Substitutions in a minibinder against a Rotaria aralkylamine N-acetyltransferase

The target, an aralkylamine N-acetyltransferase from Rotaria (possibly a single domain): MSRHLMNVARLSNCLKYVNDGYQLFNKGHYRKFHQNNTNKINDPPRINLCLMKDEHRNEVSSLVIESFFRDEPLNRRLSFDLPKEPAEFTNMSVEKAFQDKCSYVAIDKNQQKVIGVSLNLIESKNDETNILDSSQFKSEKLRYIFKLLEDVHGQIDLFNTFNTDRLLHVLMLSVNGEYRGLNLTRQLIDLSIKQAKAYGIKGAFSETTGYYSSRVMLKMGFQIYNEIIYDKYDQKRLSNLGIHDRCLLIARPL

The starting design, a 63-residue minibinder with three helices: MTIKNWTDEQSEELIAELEKAGTAQDVMDAVAEFLDDNGLLLPGETAEDRFDRFVEVVREEAQ

Computed backbone of the complex, before any changes:
């Protein structure tokens, strides 16, 4: 029996197992996944990806608050008071991202609705302001995250690593859960990278807080420069996050 | 069915990802990634239709 045929048989069995388990855990959810869309499309989704424009900013803020701050493993563990607690940071981030002209949105054309975003900043070596400066915010949870992000950078200077004055910072990735399975995250990041290259930007980085965002970006050529294992960093607050067990500093040349 | 460039490493990786999945959405993302890597994404599919098509592709390949 060839390795291919053995692996295909294994995959067939795995798909059956996952489908059976999926139906056991999510039988109502699988039907609700379709039926939670009853006010939405019976037709296949028509998705357009484009540069984030002024008209998208309010929906991007809402998406980030209601998806990223609710559902990302670290954010979910900290249990933000939505929508108010992350609102000021989110609005500042969207404003800077709009000015930097390097963020991409996914739009459901049938509903005229923003359903995904790669919210990106162009970081300059000589910037006097830092939207991740924890002293700007009263929220203890935001300050906690920003300290963790500072710690994962440690002594690493990515401007020196890539011998450049500007870096693409992939700050926040979010896809509406009803639109997952469409490979949108990879497409959004790819467009963001292409735009940054067109600006002459020579490197990109992210602090990924969950397993799946890390995996997608590593497959796109990002490499690990540092990590924080959550359980070792703060056992009381960040233990038992399952496969979402670490924050990675990842980066690549452009 | 035309699955070009489908490697044993891709099958093994997908199996590992499916075993790690904690939600239906995680499963659907893993399948979409595999199909994209093999040039097998079709425009206009729902995630559920894509999963069902993939299951049939795998069943046919196993025969």
């Amino acid at each position: 029996m060839s390795r291919h045929l053995m692996n295909v048989a294994r995959l067939s069995n795995c798909l059956k197992y996952v489908n059976d388990g999926y139906q056991l855990f999510n039988k109502g959810h699988y039907r609700k996944f379709h039926q939670n869309n009853t006010n939405k499309i019976n037709d296949p989704p028509r998705i357009n990806l484009c540069l984030m424009k002024d008209e998208h900013r309010n929906e991007v803020s809402s998406l980030v608050i209601e998806s990223f701050f609710r559902d990302e493993p670290l954010n979910r563990r900290l249990s933000f008071d939505l929508p108010k607690e992350p609102a000021e940071f989110t609005n500042m981030s969207v404003e800077k991202a709009f000015q930097d002209k390097c963020s991409y949105v996914a739009i459901d054309k049938n509903q005229q609705k923003v359903i995904g975003v790669s919210l990106n900043l162009i970081e300059s070596k000589n910037d006097e302001t830092n939207i991740l400066d924890s002293s700007q915010f009263k929220s203890e949870k935001l300050r906690y995250i920003f300290k963790l992000l500072e710690d994962v950078h440690g002594q690493i200077d990515l401007f020196n690593t890539f011998n450049t004055d500007r870096l693409l910072h992939v700050l926040m990735l979010s896809v509406n859960g009803e639109y997952r399975g469409l490979n949108l995250t990879r497409q959004l990041i790819d467009l963001s990278i292409k735009q940054a290259k067109a600006y002459g930007i020579k490197g990109a980085f992210s602090e990924t807080t969950g397993y799946y965002s890390s995996r997608v970006m590593l497959k796109m050529g990002f490499q690990i420069y540092n990590e924080i294992i959550y359980d070792k960093y703060d056992q009381k607050r960040l233990s038992n996050l399952g496969i979402h067990d670490r924050c990675l500093l990842i980066a690549r040349p452009l | 069915m035309t699955i070009k460039n489908w490697t044993d490493e891709q099958s093994e990786e997908l199996i590992a990802e499916l075993e790690k999945a904690g939600t239906a959405q995680d499963v659907m993302d893993a399948v979409a990634e595999f199909l994209d890597d093999n040039g097998l994404l079709l425009p206009g599919e729902t995630a559920e239709d894509r999963f069902d098509r993939f299951v049939e592709v795998v069943r046919e390949e196993a025969q």

The site includes a hydrophobic stretch of the target's N-terminal helix, with Leu11, Leu15 and Val18, and polar surfaces around Arg3, Arg180 and Arg215. All structures and binding changes here are computed, not measured in the lab. Each new design adds substitutions to the working design, the best so far, and is compared with it.

The first design, p.Glu19Pro + p.Glu48Asp + p.Phe54Leu, is predicted to diminish binding sharply. It yields no reliable pose, leaving only the old contacts to reason from. Binder Phe54 lies against target Leu11 and Leu15, and binder Glu48 against target Tyr30. Both replacements have less reach, while proline may disrupt the binder's first helix.

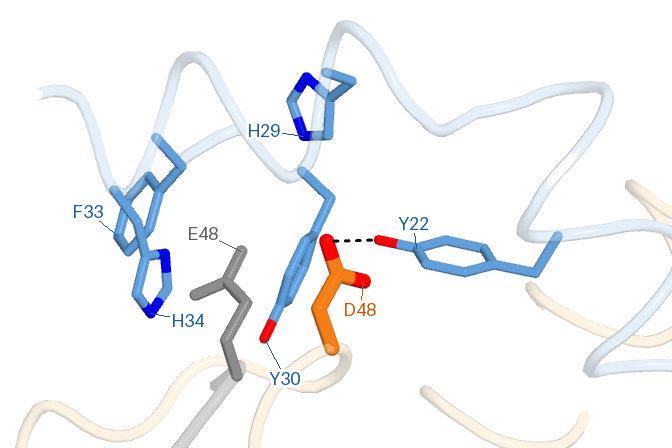
The p.Glu48Asp substitution near target Tyr30, with the old side chain gray, the new one orange and target residues blue. In every panel, a dashed line is a polar contact in that particular model; the discussion ignores those that don't recur across predictions.

With p.Gln25Asp + p.Val58Leu, predicted binding diminishes, and the model cannot place the binder with confidence. Binder Gln25 rests on target Arg180, and binder Val58 nestles among target Leu11, Ser12 and Leu15. Aspartate may be too short for the former contact, or leucine the wrong shape for the latter.

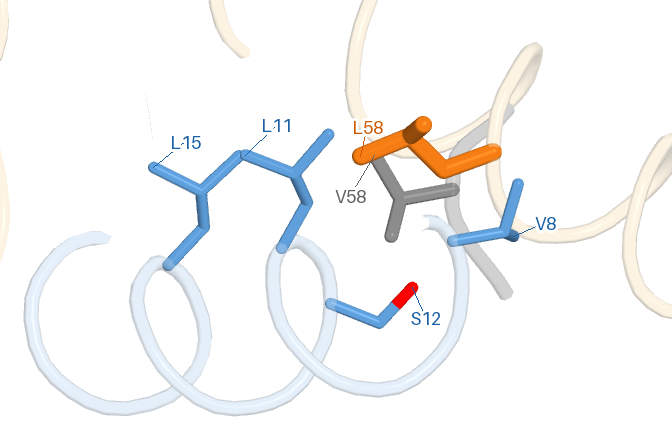
The p.Val58Leu substitution with target Leu11, Ser12 and Leu15.

The pair p.Ser11Ile + p.Glu56Arg is predicted to boost binding. In the binder's first helix, Ser11 packs only on target Asn7, whereas isoleucine also reaches target Leu11. Binder position 56 has no lasting contact before or after. The added hydrophobic packing is a plausible cause, though it is not tested alone. This becomes the working design.

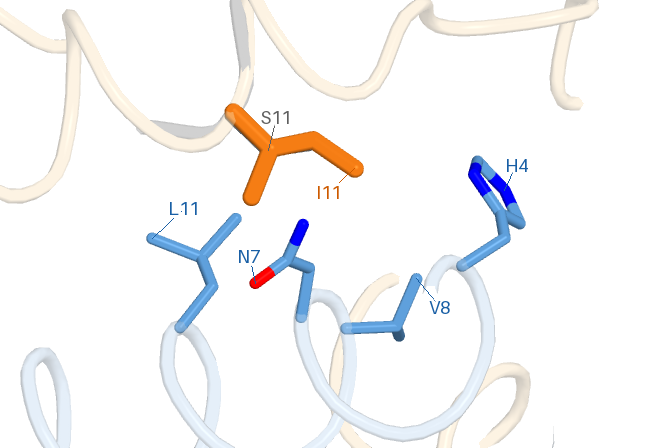
The p.Ser11Ile substitution with target Asn7 and Leu11.

A steep fall in predicted binding follows p.Leu14Trp + p.Asp37Glu + p.Phe54Met, with no trustworthy pose. Binder Leu14 and Phe54 cover target Leu11 and Leu15 respectively, and binder Asp37 forms salt bridges with target Arg186 and Lys219. Glutamate preserves the charge, so tryptophan's bulk or the loss of the phenyl ring seems a likelier cause.

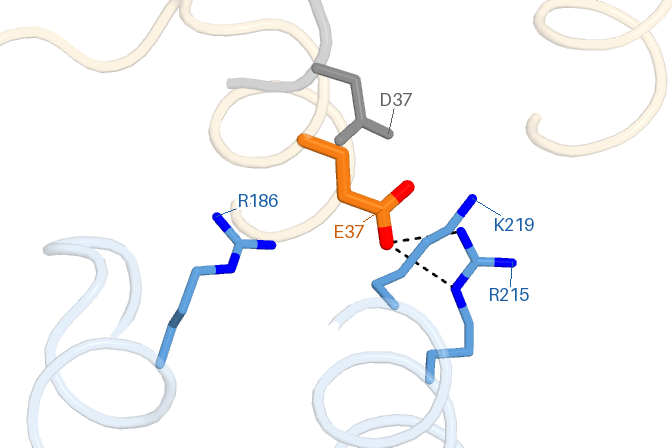
The p.Asp37Glu substitution with target Arg186, Arg215 and Lys219.

Next, p.Ile15Val + p.Glu61Ile is expected to diminish binding greatly. No dependable complex emerges. Binder Ile15 leans on target Arg10 and Leu11, and valine's missing carbon could loosen that fit. Binder Glu61, which touches target Val8, also loses a charge that suits an exposed helix end.

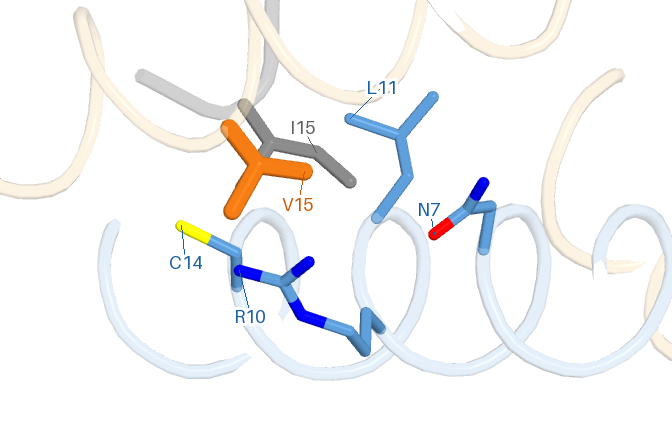
The p.Ile15Val substitution with target Arg10, Leu11 and Cys14.

For p.Ala21Ile + p.Leu41Gln + p.Val55Trp, the prediction is much diminished binding. The pose is uncertain. Binder loop residues Ala21 and Leu41 only graze the target, but Val55 in the third helix sits against target Leu15, where a large indole ring may not fit.

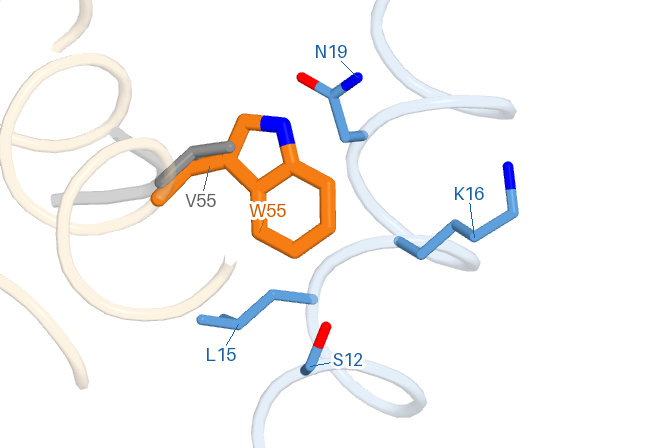
The p.Val55Trp substitution with target Ser12, Leu15 and Asn19.

Combining p.Met28Arg + p.Arg50Gln + p.Arg59Lys boosts predicted binding. Binder Gln50 keeps arginine's hydrogen bond to the backbone of target Gly181, while binder positions 28 and 59 still only brush target Gly181 and Ser12. These unchanged contacts do not explain the gain. Elsewhere, binder Glu19, Val27 and Ala32 pick up packing on target Leu24, Phe33 and Leu182 respectively, perhaps through a shift in seating. All three substitutions join the working design.

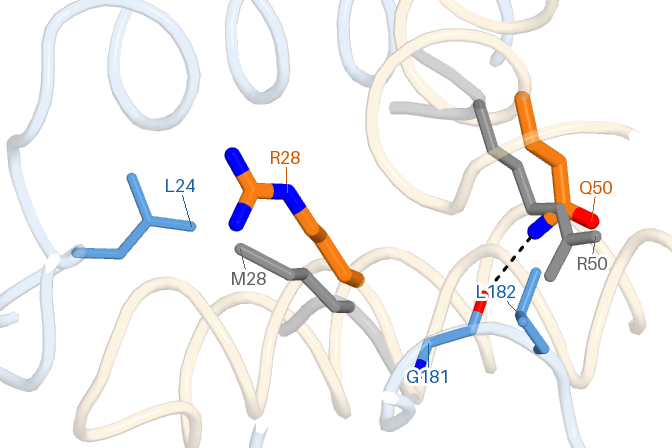
The p.Arg50Gln and p.Met28Arg substitutions with target Leu24, Gly181 and Leu182.

The design carrying p.Thr2Ser + p.Ala32Ser + p.Glu48Ala is predicted to boost binding. Locally, contact shrinks: binder position 32 gives up its packing on target Gly181, Leu182 and Asn183, position 48 stops grazing target Lys40, and position 2 remains out of contact. The benefit may lie in new hydrogen bonds elsewhere. Binder Glu17 switches from target Tyr211 to Tyr212, binder Asp26 reaches target His244, and the backbones of binder Lys20 and target Ile243 pair up. The working design takes on all three substitutions.

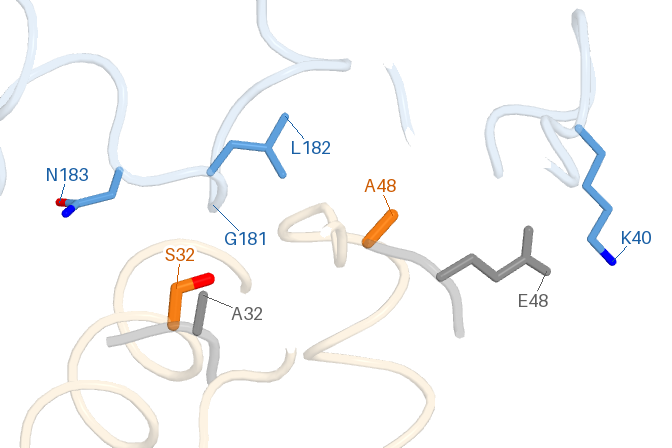
The p.Ala32Ser and p.Glu48Ala substitutions with target Lys40, Gly181, Leu182 and Asn183.

Predicted binding diminishes heavily with p.Trp6Ile + p.Glu17Tyr + p.Ala24Trp. Binder position 6 stays peripheral. Binder Tyr17 trades the hydrogen bond to target Tyr212 for packing on Tyr211 and Ile243, and binder Trp24 spreads from target Tyr22 onto Val18 and Gly21. Meanwhile, binder Glu12 loses its hold on target Asn7, so the new rings may gain surface at the expense of the wider fit.

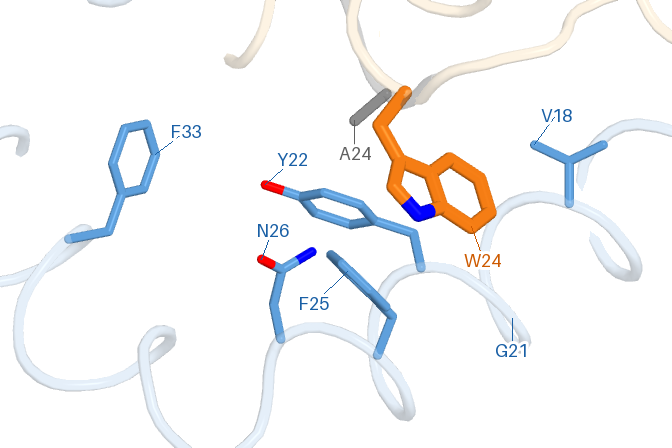
The p.Ala24Trp substitution with target Val18, Gly21 and Tyr22.

The substitutions p.Ala21Val + p.Glu33Asp are expected to diminish binding. Binder Val21 gains a backbone hydrogen bond with target Gln23. In the binder's second helix, Asp33 keeps the salt bridges to target Arg215 and Lys219 but no longer packs on Arg215. Glutamate's extra length may matter, although valine could equally be responsible.

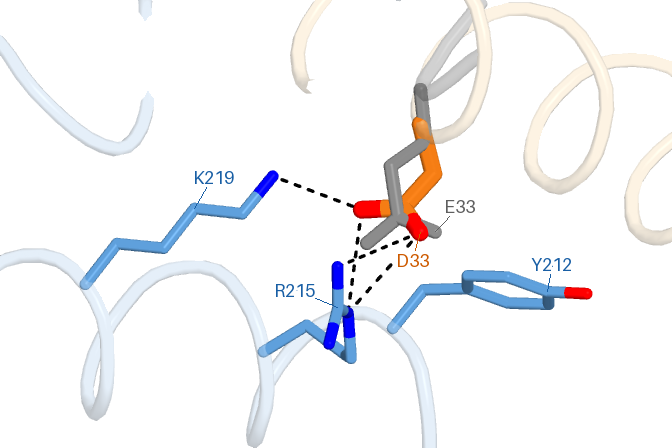
The p.Glu33Asp substitution with target Tyr212, Arg215 and Lys219.

Under p.Leu14Phe + p.Glu45Leu + p.Ala47Arg, modelled binding diminishes drastically, and no convincing pose remains. Binder Leu14, against target Leu11, again receives an aromatic ring. Binder Glu45 merely skims the target, but binder Ala47 packs on target Arg180 and shares a backbone hydrogen bond with it. An arginine there could bring both crowding and charge repulsion.

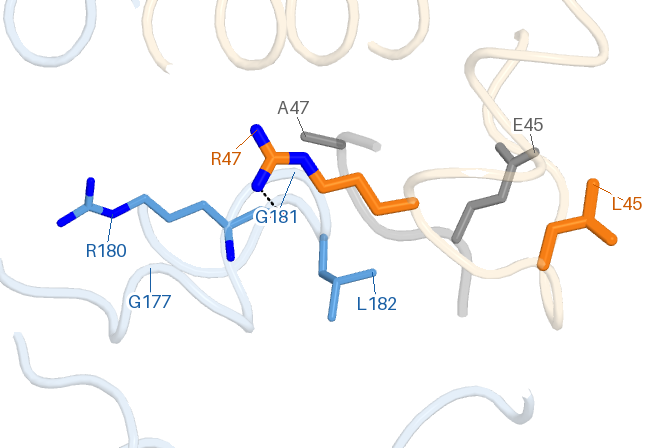
The p.Ala47Arg and p.Glu45Leu substitutions with target Arg180, Gly181 and Leu182.

The prediction for p.Thr23Leu + p.Val27Met is greatly diminished binding. The binder's placement becomes unreliable. Its Val27 fits against target Val18 and Phe33, where methionine may be too long. Its Thr23 hardly meets the target but may cap the second helix, which leucine's side chain cannot do.

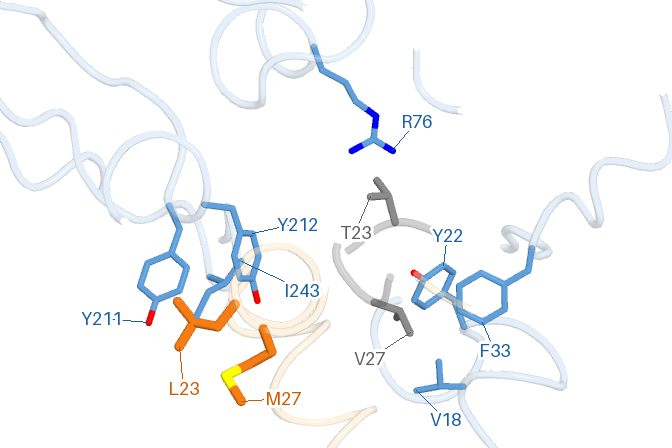
The p.Val27Met and p.Thr23Leu substitutions, overlaid on the earlier design's pose, with target Val18, Phe33 and Arg76.

With p.Lys4Phe + p.Glu12Arg + p.Ala24Phe, predicted binding is about unchanged. Binder Phe4 gains packing on target His4 and Leu5, and binder Phe24 contacts target Phe33 instead of Tyr22. Binder Arg12 forfeits glutamate's salt bridge to target Arg3 and hydrogen bond to Asn7. Gains and losses may cancel, and position 24 evidently can hold a ring in this context. The working design stays as it is.

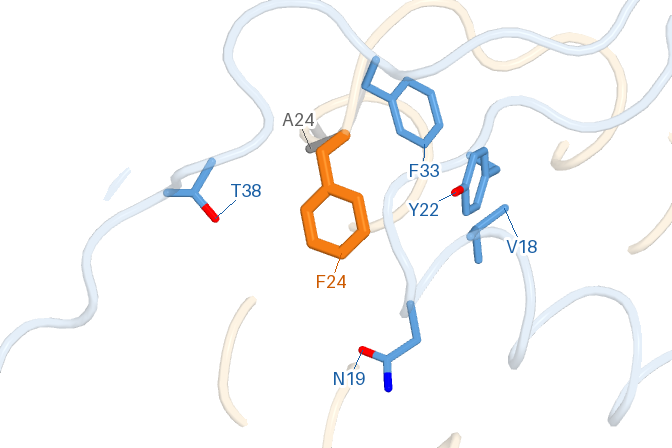
The p.Ala24Phe substitution with target Val18, Tyr22 and Phe33.

Introducing p.Ala30Leu + p.Ala47Tyr is predicted to diminish binding severely. Binder Leu30 still touches target Tyr212. Binder Tyr47 packs on target Arg180 and Gly181 but loses the backbone hydrogen bond to Arg180. Binder Glu17 and Glu33 also lose contacts with target Tyr212, suggesting that larger side chains hinder a close approach.

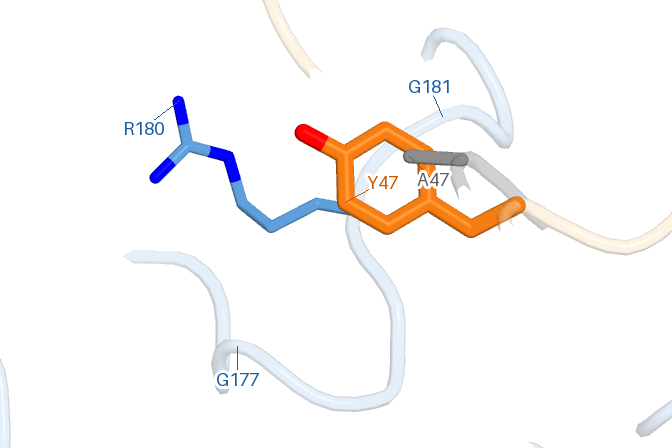
The p.Ala47Tyr substitution with target Gly177, Arg180 and Gly181.

Expected binding diminishes steeply for p.Glu33Arg + p.Glu61Ala. There is no credible pose. Binder Glu61 by now has only a glancing contact with target Val8, whereas binder Glu33 pairs with target Arg215 and Lys219. Facing those residues with a positive charge is the likelier problem.

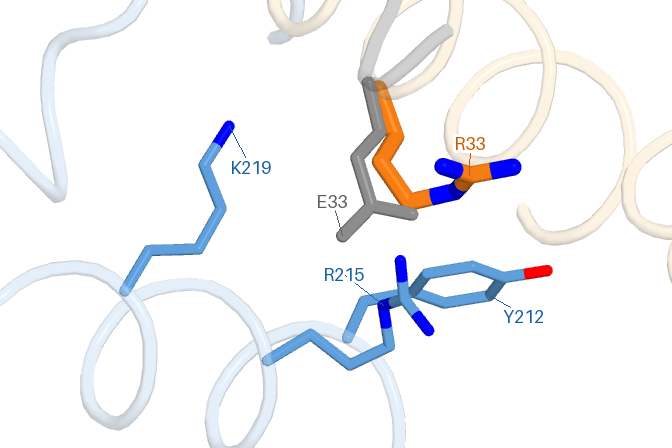
The p.Glu33Arg substitution with target Tyr212, Arg215 and Lys219.

The pair p.Lys4Leu + p.Glu17Asn leaves predicted binding essentially level. Binder position 4 still just grazes target His4. Binder Asn17 drops the hydrogen bond to target Tyr212 and rests on Ile243, so that bond appears replaceable, and its loss alone is unlikely to explain the Tyr17 design. Neither substitution is kept.

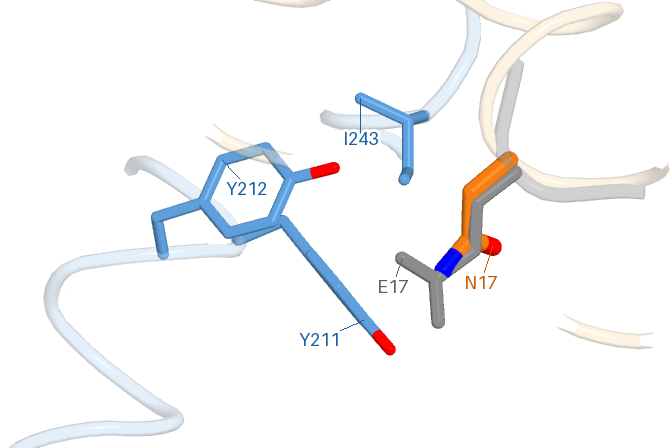
The p.Glu17Asn substitution with target Tyr211, Tyr212 and Ile243.

The combination p.Asp8Glu + p.Phe51Gln + p.Val58Thr is predicted to diminish binding by a wide margin. The pose is again unresolved. Binder Asp8 forms a salt bridge with target Arg3 and hydrogen bonds with His4 and Asn7, which a longer side chain could misalign. Binder Phe51, on target Asn19, and Val58, against target Leu11 and Leu15, both turn polar, possibly weakening the third helix's packing.

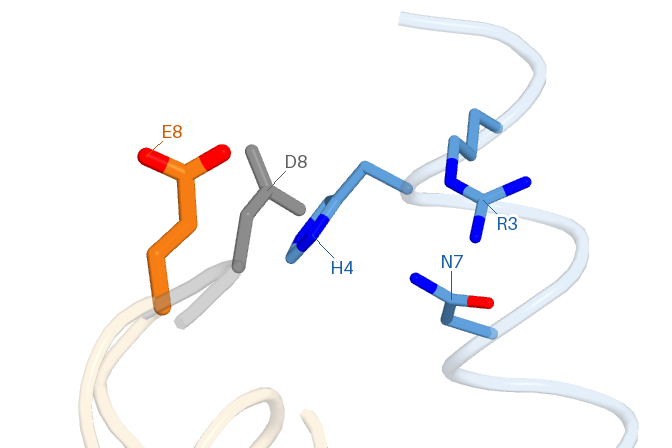
The p.Asp8Glu substitution with target Arg3, His4 and Asn7.

The best design overall carries p.Thr2Ser + p.Ser11Ile + p.Met28Arg + p.Ala32Ser + p.Glu48Ala + p.Arg50Gln + p.Glu56Arg + p.Arg59Lys. Together they are predicted to boost binding greatly over the start, with a confidently modelled interface.

Its sequence is: MSIKNWTDEQIEELIAELEKAGTAQDVRDAVSEFLDDNGLLLPGETAADQFDRFVRVVKEEAQ

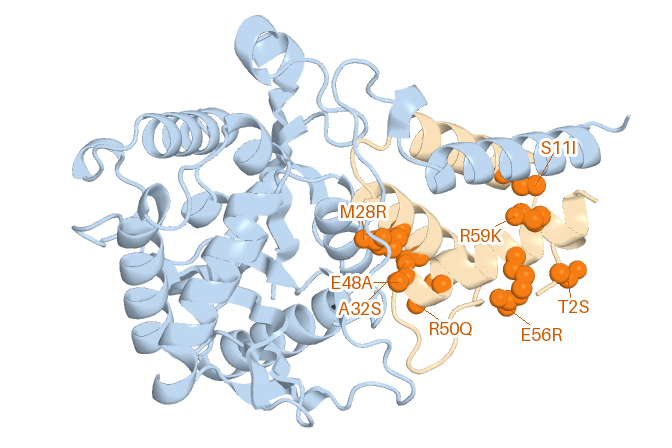
The whole final complex, with the target pale blue, the binder pale orange and side chains that differ from the start as orange spheres.

Because substitutions come in groups, lessons about single positions remain inferences. The predictions favor closely fitted hydrophobic cover for target Leu11 and Leu15, supplied by binder Ile11, Leu14, Ile15, Phe54, Val55 and Val58, with binder Val27 against target Val18 and Phe33. Around that core, they favor acidic side chains facing basic ones: binder Asp8 by target Arg3, binder Asp29 by target Arg180, and binder Glu33 and Asp37 by the target's Arg215 and Lys219 patch. Small residues appear to suit binder positions 30 and 47, close to target Tyr212 and Arg180.

Binder positions 4, 12, 17 and 24 tolerate some alternatives in the combinations tried. The predictions argue against aromatic bulk at binder positions 14 and 55, resizing the other core side chains or making them polar, enlarging Ala47, and placing a positive charge at position 33.